Student: A phenylalanine sits on a loop at the binding site of our target, the probable Fe(2+)-trafficking protein, and a nanobody lies against it.

The target sequence is: MQRIIFCEYEQRDTEGLDFVPYPGELGQKIFACIGKVGWAAWLVHQTMLINENRLSPRNPSHRAFLEEELNKFLFERRVAKPEGYIEPDA

The starting nanobody is: EVQLVESGGGVVQPGGSLRLSCAASGFTTIPLMMYWYRQAAGIERELIASILGGGFPNYVDSVKGRFTISRDNSENTMYLQMNSLRAEDTGLYYCAALELLSPRRLTASVYWGQGTLVTVSS

Co-folded model of the target and the binder:
Amino acid sequence: MQRIIFCEYEQRDTEGLDFVPYPGELGQKIFACIGKVGWAAWLVHQTMLINENRLSPRNPSHRAFLEEELNKFLFERRVAKPEGYIEPDA
Amino acid sequence: EVQLVESGGGVVQPGGSLRLSCAASGFTTIPLMMYWYRQAAGIERELIASILGGGFPNYVDSVKGRFTISRDNSENTMYLQMNSLRAEDTGLYYCAALELLSPRRLTASVYWGQGTLVTVSS
Repeated sequence: MQRIIFCEYEQRDTEGLDFVPYPGELGQKIFACIGKVGWAAWLVHQTMLINENRLSPRNPSHRAFLEEELNKFLFERRVAKPEGYIEPDA
Repeated sequence: EVQLVESGGGVVQPGGSLRLSCAASGFTTIPLMMYWYRQAAGIERELIASILGGGFPNYVDSVKGRFTISRDNSENTMYLQMNSLRAEDTGLYYCAALELLSPRRLTASVYWGQGTLVTVSS
């Protein structure tokens, strides 16, 4: 049985993740509040951030930057919901 | 078909080390994320570490400084180096992988291995 949750990113009921995808309290929040599509969207965005900013996994401030961007992307960008960022479900 | 096969589990004394491997096959693309989870008896499966294809590991606090996750994309294999093992690290260790099936539709699938047992006992 698929787990259906209200995704804060997509602002609709959708299929949730089967697992906690990130450590700590933030990971629990993502598991409860972000669907599979929303998490995939973040991972694509994160890859873009890494490439455009030439982020290094060995730099603690770069890791902190990515976590801050994760919060902004998933939970703080409701007004900026991208019309062209996530294509409609065909 | 997609397969994830864990290996490297065993019995070790407290303070000891083990290196787990997760061999991945059957993916159409390199998995975007890979994870290690563990499950002790009577407890729900917990995330312990995760890693992107290009690096950027994350850990739960209980394993930081003791465990190191890594990936070799050329061999499609993920590793977990576990040092300074404690009795509470005992459990069945699972790898998982998230494959992005369509970047435009943002469809993804998650696959699980069968687990490898780690026992830390004195």

How do they meet?

Tutor: That residue is Phe19, numbering each chain sequentially rather than by an antibody scheme. The binder's framework and CDR loops cover it and its neighbours, and the CDRs also reach the target's helices. All structures and binding outcomes here are computed, not measured. Each round makes a swap in the template, the best design so far.

Student: How does Leu52 to Ile, in CDR2, affect the bound state?

Tutor: It is predicted to be essentially unaltered. Both isomers rest against the target's Gln46. Small additions elsewhere, including a hydrogen bond from binder Asn58 to target Tyr22, bring no clear benefit, so leucine stays.

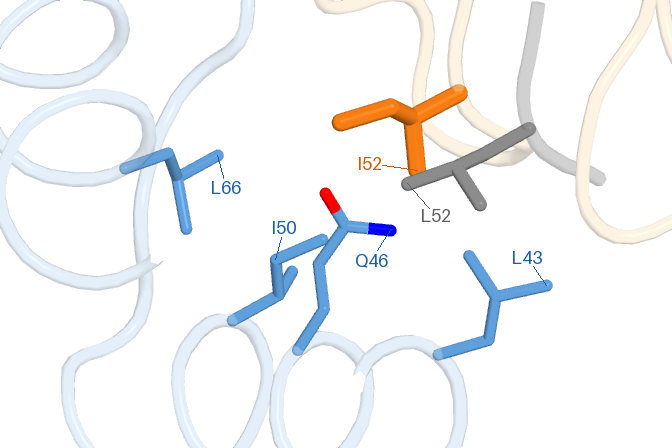
Leu52 to Ile, with the old side chain gray, the new one orange, and target Leu43, Gln46, Ile50 and Leu66 blue. These views use one predicted model apiece and draw its polar contacts as dashes; only those that persist from model to model count as bonds in the text.

Student: What is the effect of Leu98 to Tyr, in CDR3?

Tutor: Positive, by prediction. Leucine meets only the target's Leu43, while tyrosine also reaches Phe19 and Trp39. Its larger ring probably suits these aromatic neighbours, bridging loop and helix. Tyr98 joins the template.

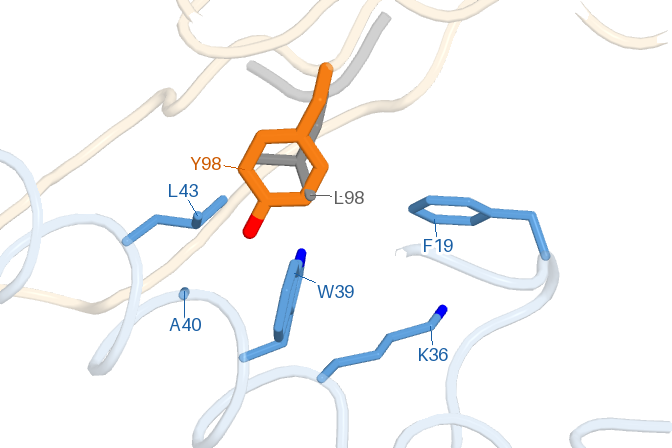
Leu98 to Tyr, with target Phe19, Lys36, Trp39, Ala40 and Leu43.

Student: How would binding shift with Leu100 to Ile, also in CDR3?

Tutor: It is not expected to shift. Leucine grazes the target's Ala40 and Val44, and isoleucine settles closer to Ala40. These similar side chains seem interchangeable here, and the template keeps leucine.

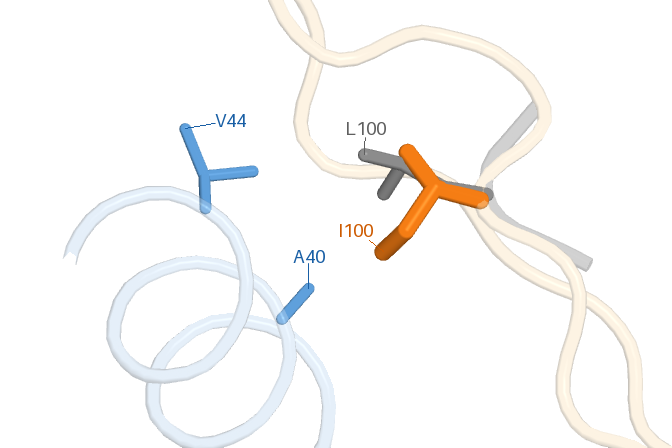
Leu100 to Ile, beside target Ala40 and Val44.

Student: Would Asn58 to Asp, in CDR2, strengthen the grip?

Tutor: No, modelled binding stays roughly where it is. Aspartate keeps the contacts with target Tyr22 and Pro23 and adds a salt bridge to Arg63, which also hydrogen-bonds to the backbone of binder Pro57. The cost of stripping water from the charges may cancel their attraction. Asn58 remains.

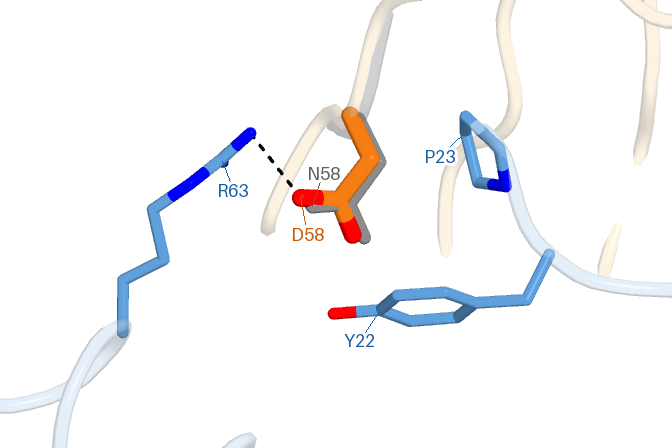
Asn58 to Asp, with target Tyr22, Pro23 and Arg63.

Student: Is Leu100 to Gly worth it?

Tutor: Probably not, as binding is predicted to fall steeply. Glycine makes no lasting contact, and binder Leu106 comes away from target Ala40 and Ala41, although binder Leu101 picks up Val37 and Ala40. Since Leu100 touches so lightly and isoleucine can replace it, a side chain here may chiefly hold CDR3 in shape, which flexible glycine would do poorly. Leucine stays.

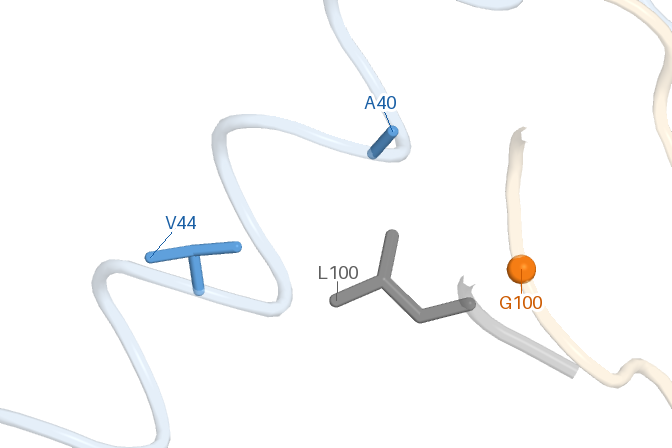
Leu100 to Gly, beside target Ala40 and Val44.

Student: How would you characterise the impact of Leu52 to Phe?

Tutor: The modelled bound state is stabilised. Where leucine meets just Gln46 on the target's helix, phenylalanine also covers Leu43, Thr47 and Ile50. The broad ring apparently spans a largely nonpolar stretch that leucine and isoleucine cannot. Phe52 is carried forward.

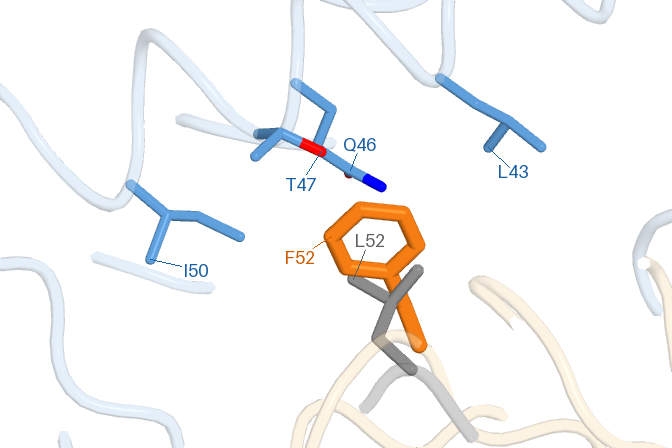
Leu52 to Phe, with target Leu43, Gln46, Thr47 and Ile50.

Student: And the effect of Tyr59 to Arg?

Tutor: Neutral, as computed. Either side chain at this CDR2 position only brushes the target's Pro23, and the new charge finds no partner on the target. The template is unchanged.

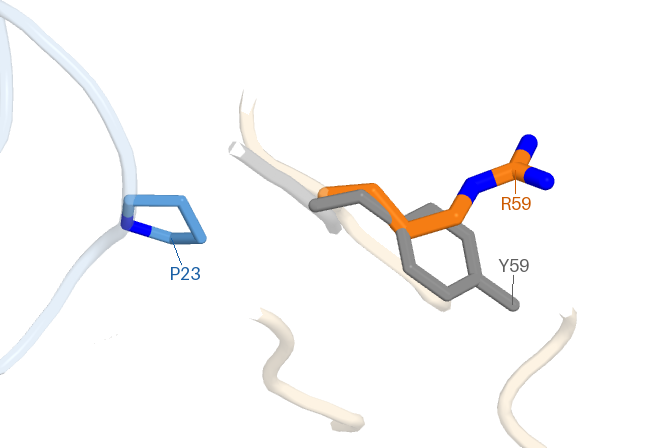
Tyr59 to Arg, near target Pro23.

Student: How would binding shift if the binder took on Phe52 to Met?

Tutor: It is expected to weaken. Methionine holds on to target Gln46 and Ile50 but gives up Leu43 and Thr47. That suggests being hydrophobic is not enough, and that the ring's breadth matters. Phe52 stays.

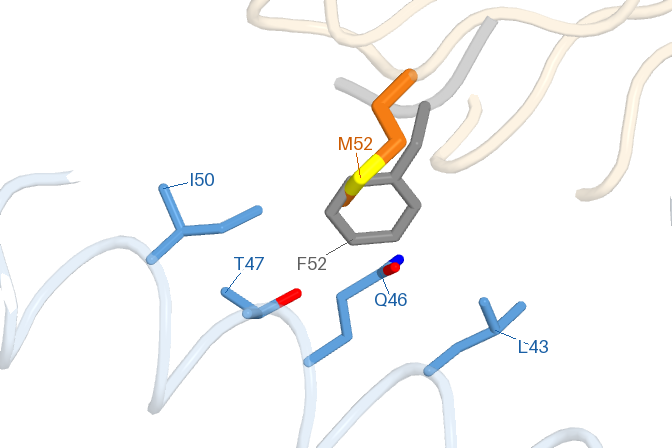
Phe52 to Met, with target Leu43, Gln46, Thr47 and Ile50.

Student: Would Tyr35 to Asn, in CDR1, tighten the hold?

Tutor: No, predicted binding is about the same. Tyrosine lies against target Phe19 and Pro21 and hydrogen-bonds to the Pro21 backbone, whereas asparagine just skims Val20 and Pro21. Binder Phe52 also loses target Thr47 and Ile50. Binder Met33, however, trades Leu43 for Phe19, Pro21 and Trp39, which may compensate. The template retains Tyr35.

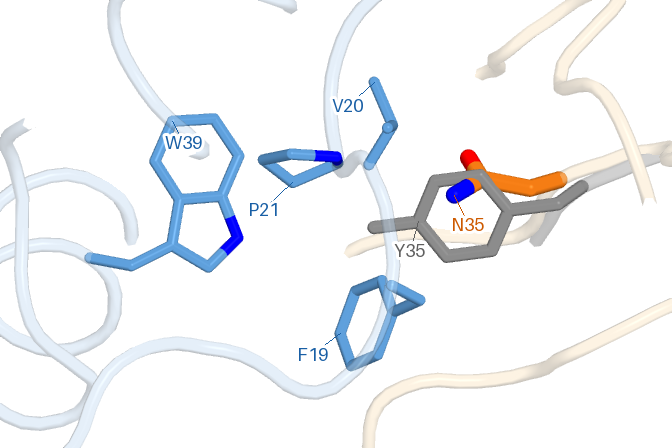
Tyr35 to Asn, with target Phe19, Val20, Pro21 and Trp39.

Student: What about Leu32 to Pro, in the same loop? Worth it?

Tutor: Not for binding, where no change is expected. Leucine leans on the target's Leu43 and proline hardly reaches it, so this contact seems to contribute little. Leu32 is kept.

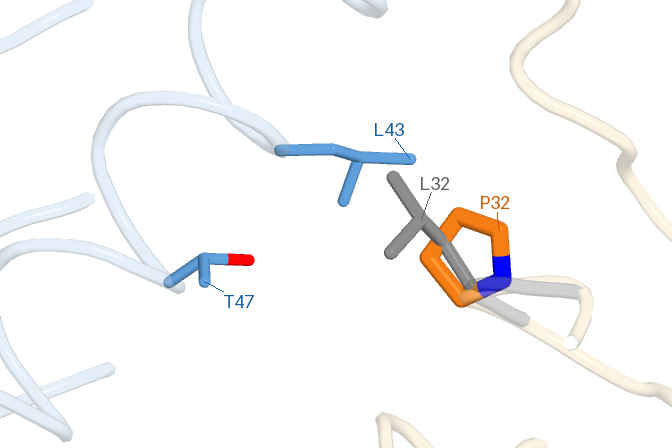
Leu32 to Pro, near target Leu43 and Thr47.

Student: What does Phe56 to Asp, in CDR2, do to the bound state?

Tutor: It is strongly destabilised in the prediction. Phenylalanine nestles among the target's Ile50, Leu55, Ser56, Pro57 and Leu66. Aspartate leaves them all for a salt bridge with Arg63, and the pose shifts, taking binder Leu32, Met33 and Phe52 off target Leu43. The ring probably anchors the binder in a mostly hydrophobic pocket, a job ill suited to a small charged group. The swap is dropped.

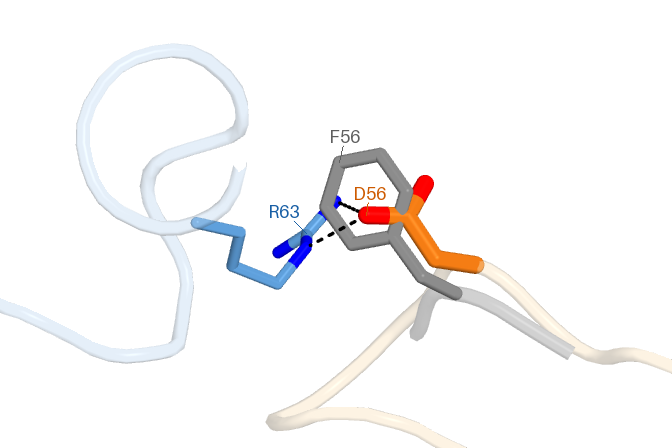
Phe56 to Asp, with target Arg63 and the old binder laid onto the new pose.

Student: What is the effect of Met33 to Ile, in CDR1?

Tutor: Neutral is the prediction. Isoleucine keeps methionine's contact with target Leu43 and adds Trp39. The contacts don't explain why that brings no gain. Met33 stays.

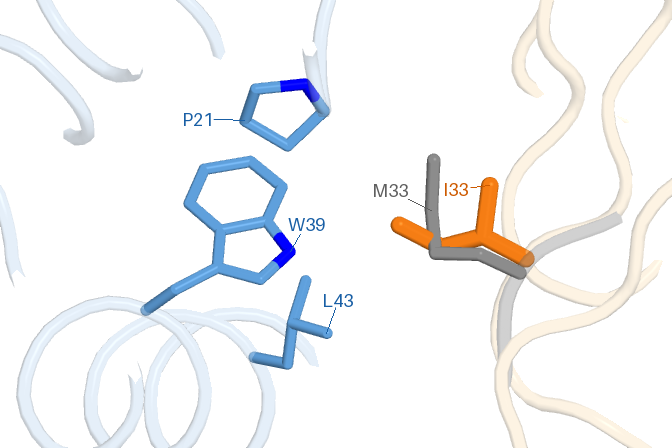
Met33 to Ile, with target Pro21, Trp39 and Leu43.

Student: Which way would binding move with Phe56 to Trp?

Tutor: It is predicted to strengthen. Tryptophan keeps all of phenylalanine's partners and extends to the target's His62 and Arg63. The larger ring system likely fills the pocket more fully, reaching Arg63 without sacrificing the nonpolar contacts as aspartate does. Trp56 enters the template.

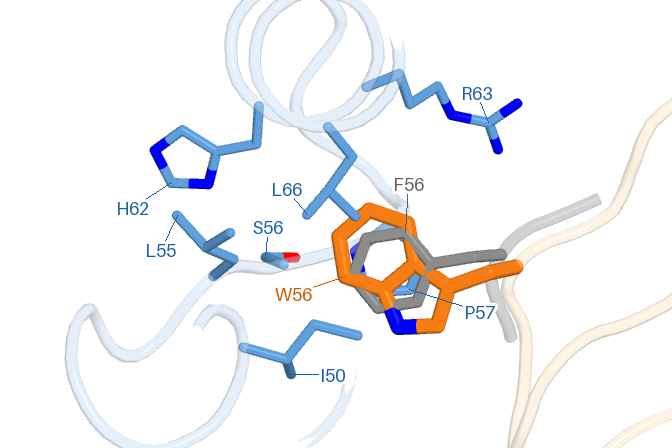
Phe56 to Trp, with target Ile50, Leu55, Ser56, Pro57, His62, Arg63 and Leu66.

Student: With Trp56 in place, would Phe52 to Met strengthen the grip?

Tutor: No, it weakens the modelled grip. As in the earlier round, methionine loses target Leu43 and Thr47. Binder Tyr35 also loses its hydrogen bond to target Pro21, and binder Ser50 its contact with Pro23. The bigger ring at 56 does not appear to make the one at 52 dispensable, and Phe52 remains.

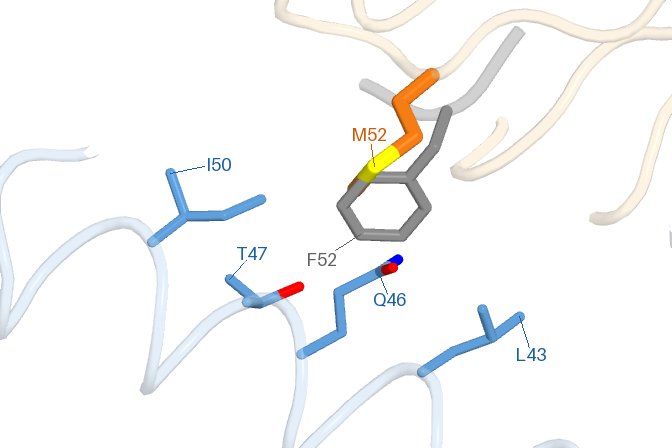
Phe52 to Met, beside target Leu43, Gln46, Thr47 and Ile50.

Student: Is Gly55 to Leu, in CDR2, worth making?

Tutor: Not for binding, which is expected to hold level. Like glycine, leucine only grazes the target's Pro57, so the extra bulk seems to find little to cover. Binder Trp56 also slips off target His62. Glycine stays.

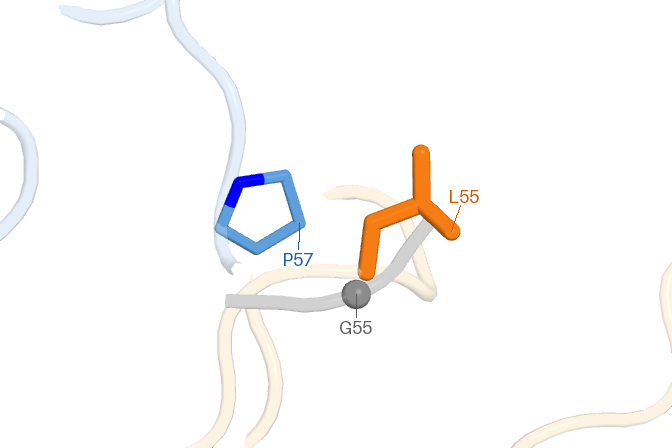
Gly55 to Leu, near target Pro57.

Student: How does the bound state respond to Ser50 to Ile, in CDR2?

Tutor: It is computed to be about as stable as before. Serine contacts target Pro23 and isoleucine adds Tyr22, but the hydrogen bond from binder Tyr35 to target Pro21 disappears. Gain and loss may offset each other, and Ser50 is retained.

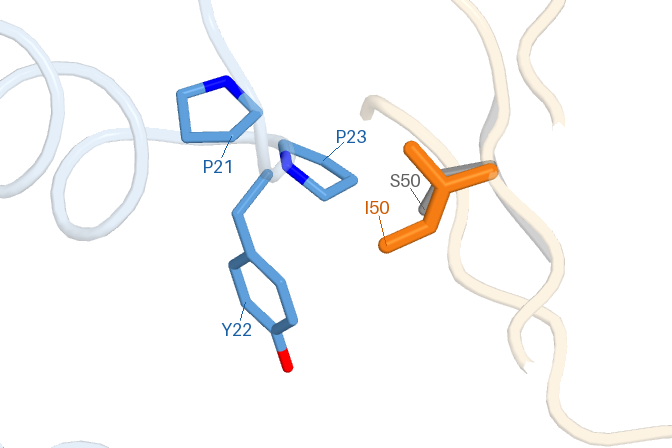
Ser50 to Ile, with target Pro21, Tyr22 and Pro23.

Student: Which design comes out best overall?

Tutor: The one combining Leu98 to Tyr, Leu52 to Phe and Phe56 to Trp. It is predicted to bind far better than the starting nanobody, and its interface is modelled with confidence.

Its sequence is: EVQLVESGGGVVQPGGSLRLSCAASGFTTIPLMMYWYRQAAGIERELIASIFGGGWPNYVDSVKGRFTISRDNSENTMYLQMNSLRAEDTGLYYCAAYELLSPRRLTASVYWGQGTLVTVSS

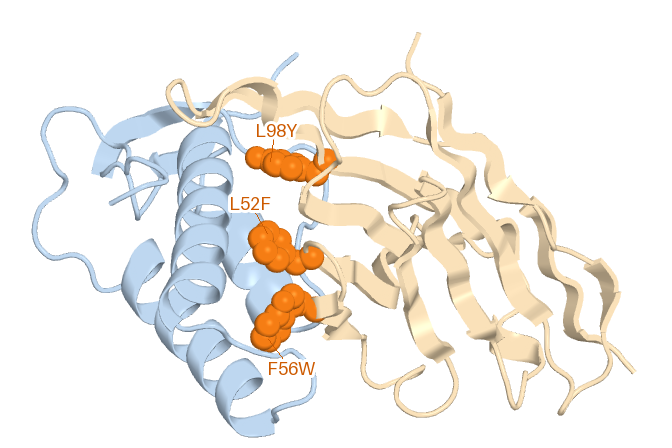
The whole final complex, with the target pale blue, the binder pale orange, and the side chains that differ from the start as orange spheres.

Student: So what does this target want from a binder?

Tutor: The predictions favour large aromatic side chains where there is nonpolar surface to cover. Binder Trp56 occupies the pocket lined by target Ile50, Leu55, Pro57 and Leu66. Binder Phe52 lies along the target's helix from Leu43 to Ile50, and binder Tyr98 links target Phe19 with Trp39 and Leu43. Around them, binder Tyr35, Tyr37, Leu47 and Asn58 meet the target's loop from Phe19 to Pro23, though positions 35 and 58 each tolerate a substitute.

They also favour keeping leucine or isoleucine at binder position 100, perhaps to support CDR3. They argue against glycine there, aspartate at 56, and slimmer side chains at 52. New charges at 58 or 59 and extra bulk at 50 or 55 bring no predicted gain, so an added contact or salt bridge is not in itself a reason to keep a swap.